# Antibody mutations against a putative pterin-4-alpha-carbinolamine dehydratase

The target, a putative pterin-4-alpha-carbinolamine dehydratase from Chloroflexota, with residues written unprefixed: MTSVPLTDVEIASALNDLPGWERDGDALTRTVTFDAYLAGAAFASAVGVLAEGLGHHPDLYIGYKKVTVRFNTHDAGGKITAKDVAAARAVNALRVSQANSELTSTRIPRTIGPRLSDLLC

The starting antibody Fv, with heavy (H:) and light (L:) chains each numbered sequentially: VH: EVQLVESGGGLVQPGGSLKLSCAASGFTFSSHRMHWVRQASGKGLEWVGRIEKKYNGYATAYAASMRGRLTISRDDSKNTAFLQMNSLKSDDTAMYYCVIDAGVILDQWGQGTLVTVSS VL: DIVMTQSPLSLSVTPGEPASISCRSSQSLLFAALSVLLEWYLQKPGQSPQPLIYLVSDRASGVPDRFSGSGSGTDFTLKIIRVEAEDAGTYYCMQRGPFSITFGQGTRLEIK

Co-folded model of the target and the binder:
Amino acid sequence: MTSVPLTDVEIASALNDLPGWERDGDALTRTVTFDAYLAGAAFASAVGVLAEGLGHHPDLYIGYKKVTVRFNTHDAGGKITAKDVAAARAVNALRVSQANSELTSTRIPRTIGPRLSDLLC
Amino acid sequence: EVQLVESGGGLVQPGGSLKLSCAASGFTFSSHRMHWVRQASGKGLEWVGRIEKKYNGYATAYAASMRGRLTISRDDSKNTAFLQMNSLKSDDTAMYYCVIDAGVILDQWGQGTLVTVSS
Amino acid sequence: DIVMTQSPLSLSVTPGEPASISCRSSQSLLFAALSVLLEWYLQKPGQSPQPLIYLVSDRASGVPDRFSGSGSGTDFTLKIIRVEAEDAGTYYCMQRGPFSITFGQGTRLEIK
């Protein structure tokens, strides 16, 4: 199953198929840059929604026009597992335009949560 | 070897209750989100609900049609998940599967246990 | 909740011929990012379901390369290049949400 820590060789092999990702100690990280701050916030929000669907959550660092996504597996001693690799692949499958459209849309149903436009009064 | 074995199915009258069990082995049970999925004879798959892994606080979620009648729980010390069903109706008759969630994939499915609700 | 609609609901294919199964999701704007969590499952006669495809297009372990998944947004497709007798069964698409999972109705594939 996916909760066994990966060896250094397995991590290196997995990174060959994860463009933009790198190893940072016991975590996988990717930093994505954006032309606008809001595009970064939209991307981070999309990653959060994706992570909730997976049941596996990263640390997210939203900087000025950049976002860093950091995965490890806390219940595997804070090490990198196959879950982190799979989650990184899921993040790479996100489309930047989908993330942007999710935050700029005024058609988000009120029953799902506060709209961005409501927060920006 | 990963194994999931459901049990506790059987014949029950409408309005009755059953508690299903899913015994797991061959993996670290406490590190996995678990689902229940059902299938009426000759019909499609229907998600019933899930329970989160220990690290995610054992949070539960249920299909809207099932909410209020079901409780999913787990005992990680026994590697077992449970589905308590109350106020059973005839359209709850189905095969009930427990399922291991590997994050991006529902990796392992049990053989199922049959629940028949009939008067 | 997301509604997943498959077509056709039944398909009869001669061995060696291609098969194509469509899956369309209803989509909440809040959950559009979850479209990448689109999966396919096969239930062979008398068996429990087994994984085929995850992340729209990635084959599960042991799945032959004659199976491929594609799609984006709300429209997804499973293709079998050359159908074999062992491919008989019911195929389900599935979409994950943050609080639920939704299966399509299933497509029964019969081999002539």
């Amino acid at each position: 199953m996916t909760s066994v820590p990966l060896t250094d060789v397995e991590i290196a092999s997995a990174l060959n198929d994860l463009p933009g990702w790198e190893r940072d100690g016991d975590a996988l990280t990717r930093t994505v840059t954006f032309d606008a701050y809001l595009a970064g916030a939209a991307f981070a929000s999309a990653v959060g929604v994706l992570a909730e669907g997976l049941g596996h959550h990263p640390d997210l660092y939203i900087g000025y026009k950049k976002v860093t996504v950091r995965f490890n597996t806390h219940d595997a001693g804070g090490k990198i597992t196959a879950k982190d690799v799979a989650a990184a692949r899921a993040v790479n499958a996100l489309r930047v335009s989908q993330a942007n459209s999710e935050l700029t849309s005024t058609r988000i149903p009120r029953t799902i949560g506060p709209r961005l436009s409501d927060l920006l009064c | 070897e990963v194994q999931l074995v459901e049990s506790g199915g059987g014949l029950v009258q409408p309005g009755g209750s059953l508690k299903l069990s899913c015994a797991a082995s061959g993996f670290t049970f406490s590190s996995h989100r678990m689902h229940w999925v059902r299938q009426a004879s000759g019909k499609g798959l229907e998600w019933v609900g899930r329970i989160e892994k220990k690290y995610n606080g054992y949070a539960t979620a249920y299909a809207a049609s099932m909410r209020g009648r079901l409780t999913i729980s787990r005992d990680d010390s026994k590697n077992t998940a449970f589905l308590q069903m109350n106020s059973l109706k005839s359209d709850d008759t189905a095969m009930y599967y427990c399922v291991i969630d590997a994050g991006v994939i529902l990796d392992q499915w049990g053989q199922g246990t049959l629940v028949t609700v009939s008067s | 909740d997301i509604v997943m609609t498959q077509s056709p609901l039944s398909l009869s294919v001669t061995p060696g011929e291609p098969a194509s199964i469509s899956c369309r999701s209803s989509q909440s704007l809040l959950f559009a990012a979850l479209s990448v969590l689109l999966e396919w499952y096969l239930q062979k006669p008398g068996q429990s379901p087994q994984p085929l495809i995850y992340l729209v297009s990635d084959r599960a372990s042991g799945v032959p390369d004659r199976f491929s998944g594609s799609g984006s947004g709300t429209d997804f497709t499973l293709k079998i290049i050359r159908v074999e007798a062992e491919d008989a069964g019911t195929y389900y698409c599935m979409q994950r949400g943050p609080f639920s999972i939704t299966f399509g109705q299933g497509t029964r594939l019969e081999i002539k």

Every structure and outcome here is a computed prediction, and none rests on a binding measurement.

## Round 1: H:F27L and H:G103Y

What happens if one side chain shrinks while another grows? H:F27 rests against M1, and H:G103 grazes L54.

The pair is inferior by the score to the starting design, which remains the running best. The antibody repositions, H:L27 only brushes M1 and T2, and H:Y103 meets K83. Looser packing at M1 or the loss of a flexible glycine could be responsible.

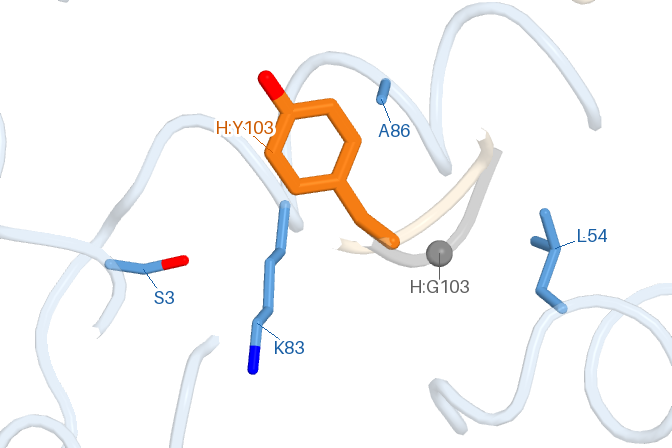
H:G103Y near target S3, L54, K83 and A86, with the old side chain gray, the new one orange and target residues blue. Each close-up shows one of several predicted models, with close polar atoms joined by dashes; the text goes by what most predictions agree on, which may be fewer bonds.

## Round 2: H:S31T

Does an extra methyl group matter at H:S31, whose backbone hydrogen-bonds to K83?

The score is about level, so serine stays. In a shifted pose, threonine keeps the backbone bond, hydrogen-bonds to S3 and touches D75, while L:A33 leaves A46. New contacts need not bring a net gain.

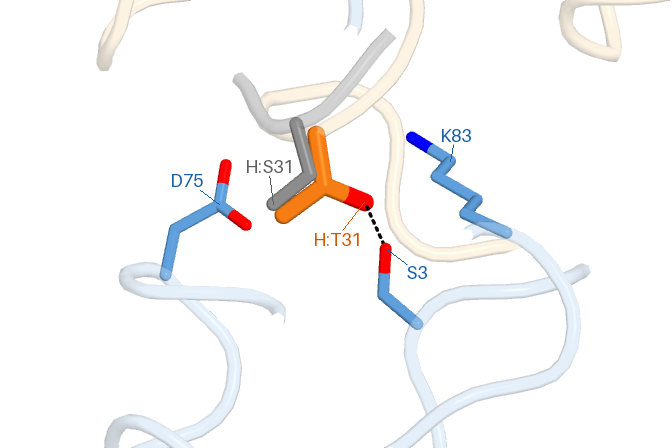
H:S31T with target S3, D75 and K83.

## Round 3: L:V36W

L:V36 lies against the nonpolar A93 and L94. How does tryptophan fare there?

It is predicted to destabilize the complex and is dropped. The ring reaches the same two residues, so its bulk probably demands room without finding another partner.

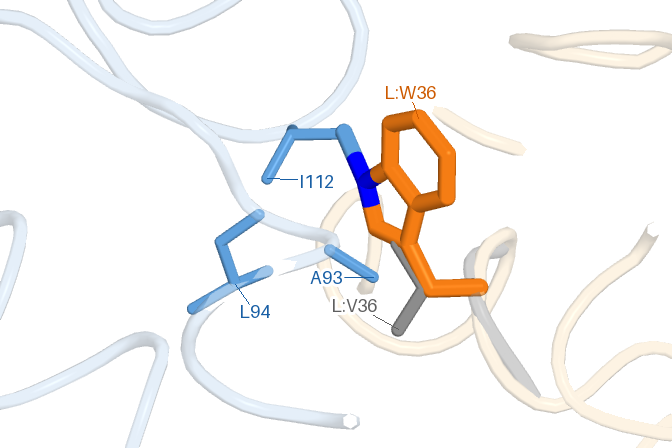
L:V36W with target A93, L94 and I112, the old binder laid onto the new pose.

## Round 4: H:V104L

What does one more carbon do at H:V104, which sits against L54 and A86?

Leucine is inferior by the score, and valine stays. The partners are unchanged and give no clear explanation, though the shorter valine may simply fit this space better.

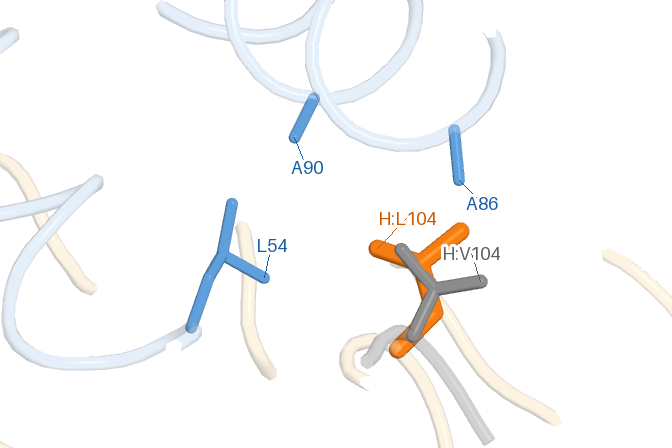
H:V104L with target L54, A86 and A90.

## Round 5: L:A32L and L:A33V

Both alanines hydrogen-bond to E102 through their backbones; L:A32 also rests against it, and L:A33 against A46. What follows from enlarging both?

The prediction is a destabilized complex, so neither is kept. L:L32 still touches E102, and L:V33 reaches A46, L50 and L94, but both backbone bonds disappear. That loss may outweigh the added packing.

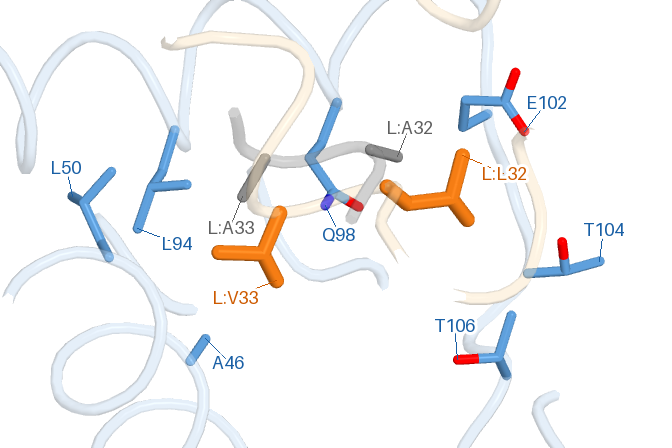
L:A33V and L:A32L with target residues including A46, L50, L94 and E102.

## Round 6: H:H32E

H:H32 leans on M1. What does a negative charge do in its place?

Glutamate is predicted to stabilize the complex and enters the running best. It hydrogen-bonds to S3 and forms a salt bridge with K83. That lysine also lies near the positive H:K53, so a carboxylate plausibly eases an unfavorable gathering of like charges.

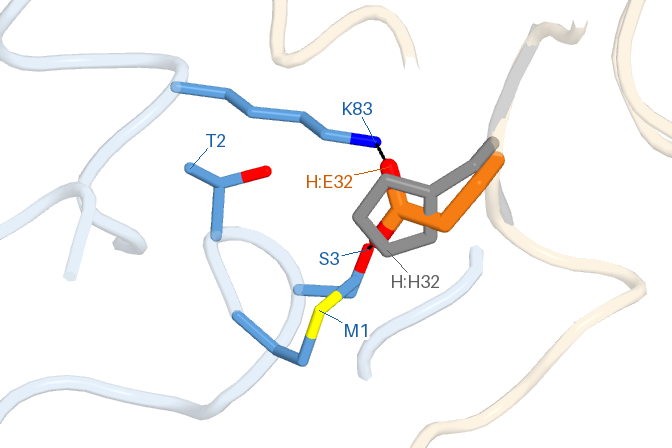
H:H32E with target M1, T2, S3 and K83, the old binder laid onto the new pose.

## Round 7: L:L29E and L:A32P

L:L29 has no lasting hold on the target, and L:A32 now only skims E102. Do glutamate and proline make a difference here?

Together they are superior by the score, and both are carried forward. Neither makes a persistent contact, while H:Y55 loses its hydrogen bond to H74 and L:P98 loosens from E52. The contacts do not explain the gain. Proline might stiffen the loop, but neither mutation is tested alone.

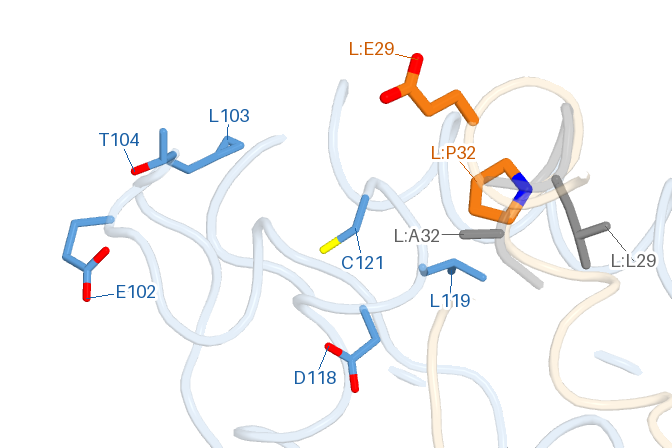
L:A32P and L:L29E with target residues including E102, L103 and T104.

## Round 8: L:L34Y and L:P98L

L:L34 contacts V49, while L:P98 lightly brushes E52 and G53. How does the interface respond to larger residues at both?

This design is inferior by the score and is set aside. L:Y34 lies against A46 and V96, and L:L98 against E52. The antibody moves, with L:V36 leaving A93 and L:L37 trading G53 for A90 and A93. Disturbing this nonpolar patch may be the cost.

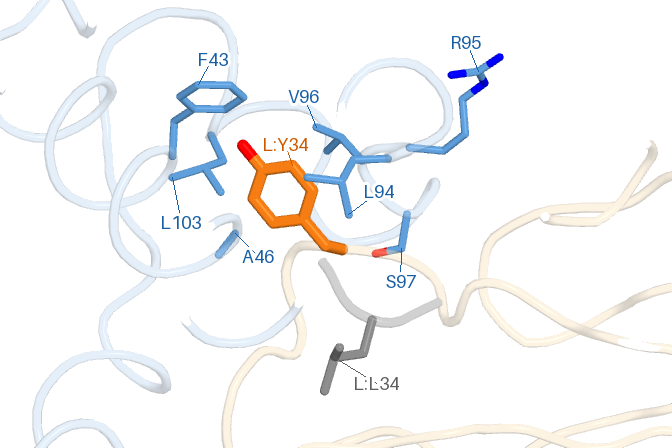
L:L34Y with target residues including F43, A46, L94 and V96, the old binder laid onto the new pose.

## Round 9: H:E32H and L:P32K

H:E32 bonds to S3 and K83, whereas L:P32 has no regular partner. What if they become histidine and lysine?

The pair is predicted to destabilize the complex, so the running best stands. Histidine hydrogen-bonds to the M1 backbone, and lysine finds no lasting contact. Losing glutamate's two interactions is a likely cause, although removing proline could contribute.

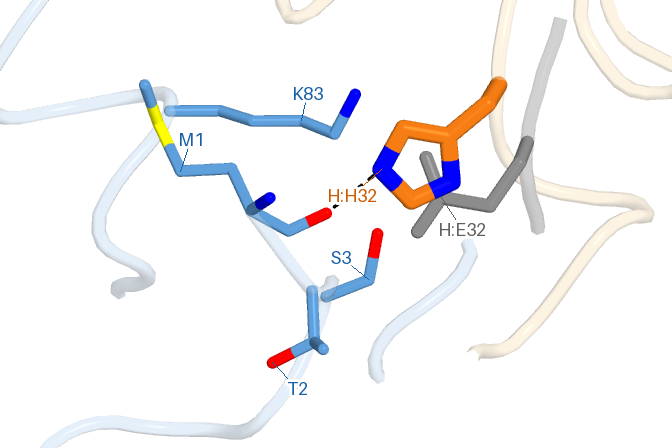
H:E32H with target M1, T2, S3 and K83.

## Round 10: L:F99L

L:F99 makes only glancing contact with E52. Does it matter if the ring gives way to leucine?

The score hardly moves, and phenylalanine is retained. Leucine has no consistent contact, suggesting that this side chain adds little to the interface.

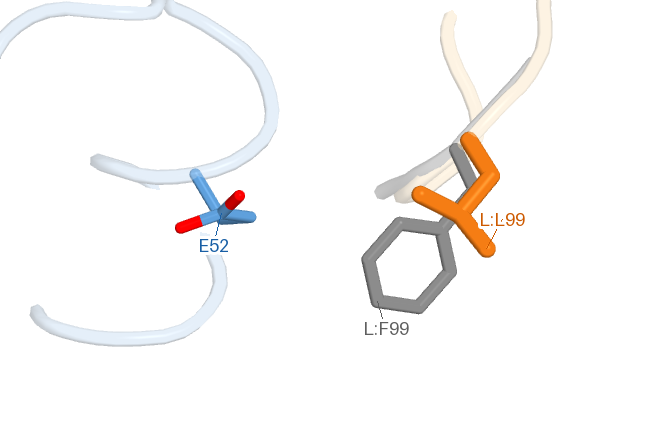
L:F99L with target E52.

## Round 11: H:S31A

H:S31 still holds K83 through its backbone. What does removing its hydroxyl do?

Predicted stability is essentially unchanged, and serine stays. Alanine preserves the bond and touches D75. As with threonine, a small side chain seems to suffice when the backbone does the work.

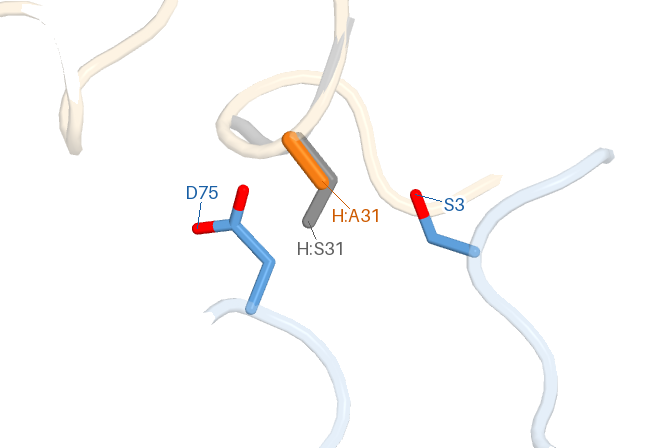
H:S31A with target S3 and D75.

## Round 12: H:S31R and L:L55E

Besides the H:S31 backbone bond to K83, consider L:L55, which lies against R89 and A90. What do charges at both sites bring?

They are predicted to destabilize the complex and are discarded. Yet H:R31 keeps the K83 bond and adds hydrogen bonds to the S3 and D75 backbones, while L:E55 forms a salt bridge and a backbone bond with R89. Stripping water from these charges may cost more than the bonds repay, particularly since L:D58 already pairs with R89.

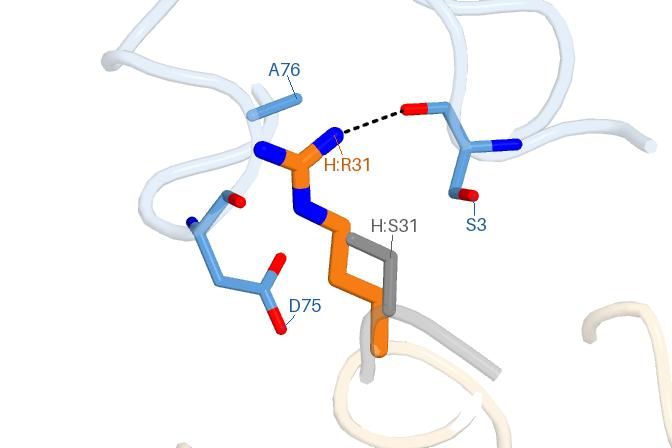
H:S31R with target S3, D75 and A76.

## Round 13: L:L37F

L:L37 nestles among L50, G53 and L54. How does an aromatic ring compare?

By the score phenylalanine is inferior, so leucine remains. The ring keeps all three partners, but H:V104 loses L54. The larger residue probably gains its room at a neighbor's expense.

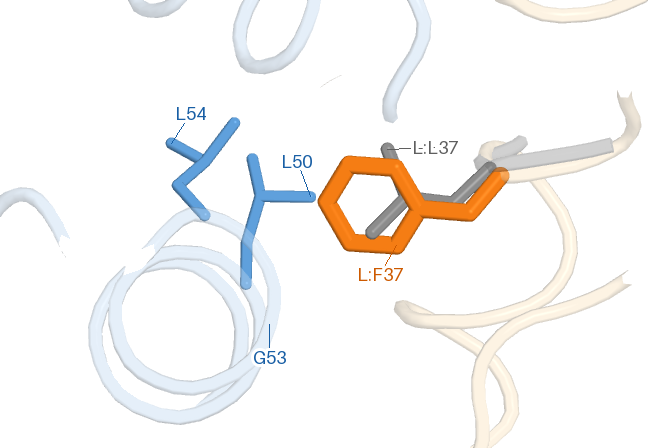
L:L37F with target L50, G53 and L54, the old binder laid onto the new pose.

## Round 14: H:E32V and L:A33F

H:E32 engages S3 and K83, and L:A33 touches A46. What comes of valine at the first and phenylalanine at the second?

The result is roughly a tie by the score, and neither is adopted. Valine has no steady partner, while phenylalanine spans A46, V49 and L94. The antibody settles differently, with H:R33 and H:R50 forming salt bridges to E52 and H:A102 replacing H:S31 in the backbone bond to K83. These gains may offset the missing glutamate.

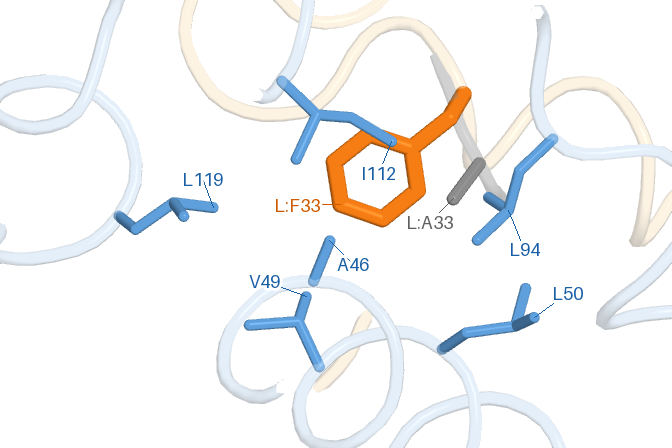
L:A33F with target residues including A46, V49, L50 and L94, the old binder laid onto the new pose.

## Round 15: H:E32H

What happens when histidine alone replaces H:E32, the partner of S3 and K83?

The reversal is predicted to destabilize the complex, and glutamate stays. Histidine rests on M1 and makes neither polar interaction. This isolates the position and suggests that the heavy-chain change could by itself account for the loss in round 9.

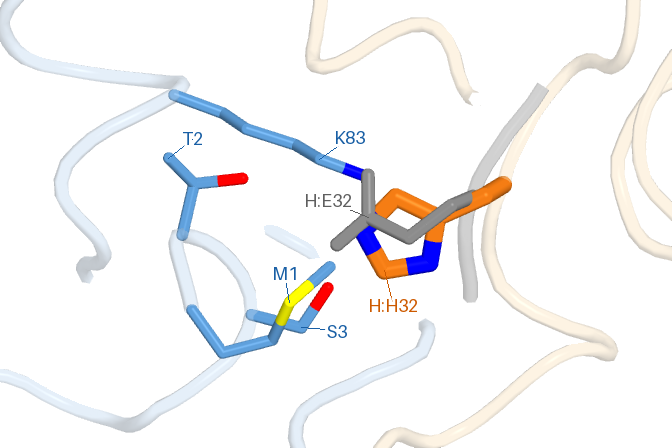
H:E32H with target M1, T2, S3 and K83.

## Round 16: L:I101N

L:I101 has no sustained contact with the target. What does asparagine do there?

It proves superior by the score and joins the running best. Asparagine also stays clear of the target, but L:R96 gains a hydrogen bond to the G53 backbone, and L:A33 moves from A46 to V49 and L50. Meanwhile, L:L34 releases V49 and L:L37 releases G53. The benefit is probably indirect, through the way the loops settle.

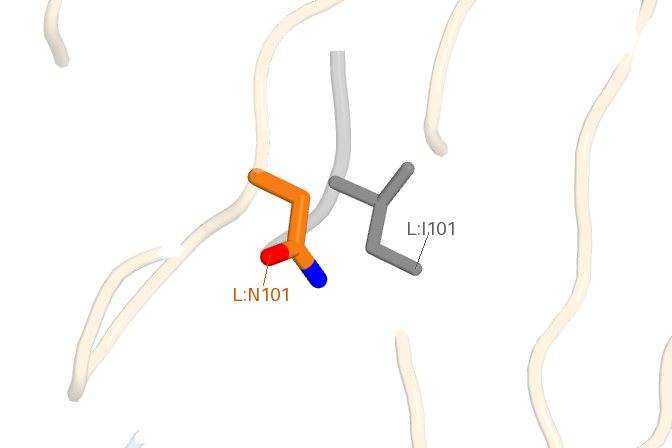
L:I101N, with no target residue close enough to be drawn.

## Round 17: H:R50L and L:L55F

H:R50 just reaches E52, and L:L55 lies against R89 and A90. How do leucine and phenylalanine fare in their places?

The pair is far inferior by the score and is rejected. H:L50 has no lasting contact, while L:F55 extends to L54 and A86. As the antibody shifts, H:V104 loses both of those residues and H:E32 loses its bond to S3. The ring plausibly displaces the valine, though removing arginine near an acidic residue may also hurt.

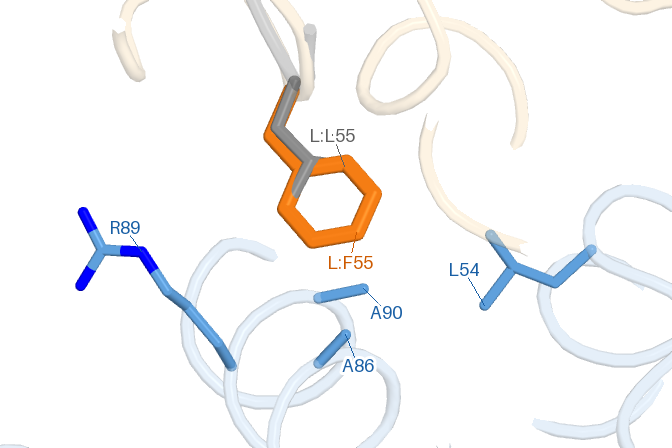
L:L55F with target L54, A86, R89 and A90.

## The resulting design

The overall best comes from round 16 and carries H:H32E, L:L29E, L:A32P and L:I101N. It is far superior to the start by the score, and its interface is modelled with confidence.

Its sequences: VH: EVQLVESGGGLVQPGGSLKLSCAASGFTFSSERMHWVRQASGKGLEWVGRIEKKYNGYATAYAASMRGRLTISRDDSKNTAFLQMNSLKSDDTAMYYCVIDAGVILDQWGQGTLVTVSS VL: DIVMTQSPLSLSVTPGEPASISCRSSQSELFPALSVLLEWYLQKPGQSPQPLIYLVSDRASGVPDRFSGSGSGTDFTLKIIRVEAEDAGTYYCMQRGPFSNTFGQGTRLEIK

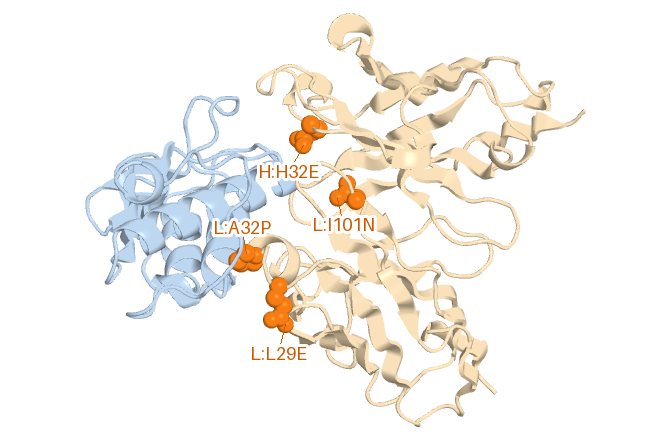
The whole final complex, with the target pale blue, the binder pale orange and side chains that differ from the start as orange spheres.

## What this target wants

The predictions favor an acidic side chain at position H:32, reaching S3 and K83, beside a small residue at H:31 whose backbone bonds to K83. They retain salt bridges from H:K53 to D75 and L:D58 to R89, and hydrogen bonds from H:R33, H:N56 and L:R96 to the target backbone at E52, G53 and G55.

On the nonpolar surface they favor modest aliphatic side chains: H:V104 against L54 and A86, L:V36 against A93 and L94, L:L37 against L50 and L54, and L:L55 against R89 and A90. Away from the main contacts, they favor L:N101 and the combination of L:E29 with L:P32.

The predictions argue against extra bulk at H:104, L:36 and L:37, and against histidine at H:32. Charged or aromatic replacements at L:55 are also suspect, though they appear only in paired mutations. A new contact should be weighed against the neighboring contacts it may displace.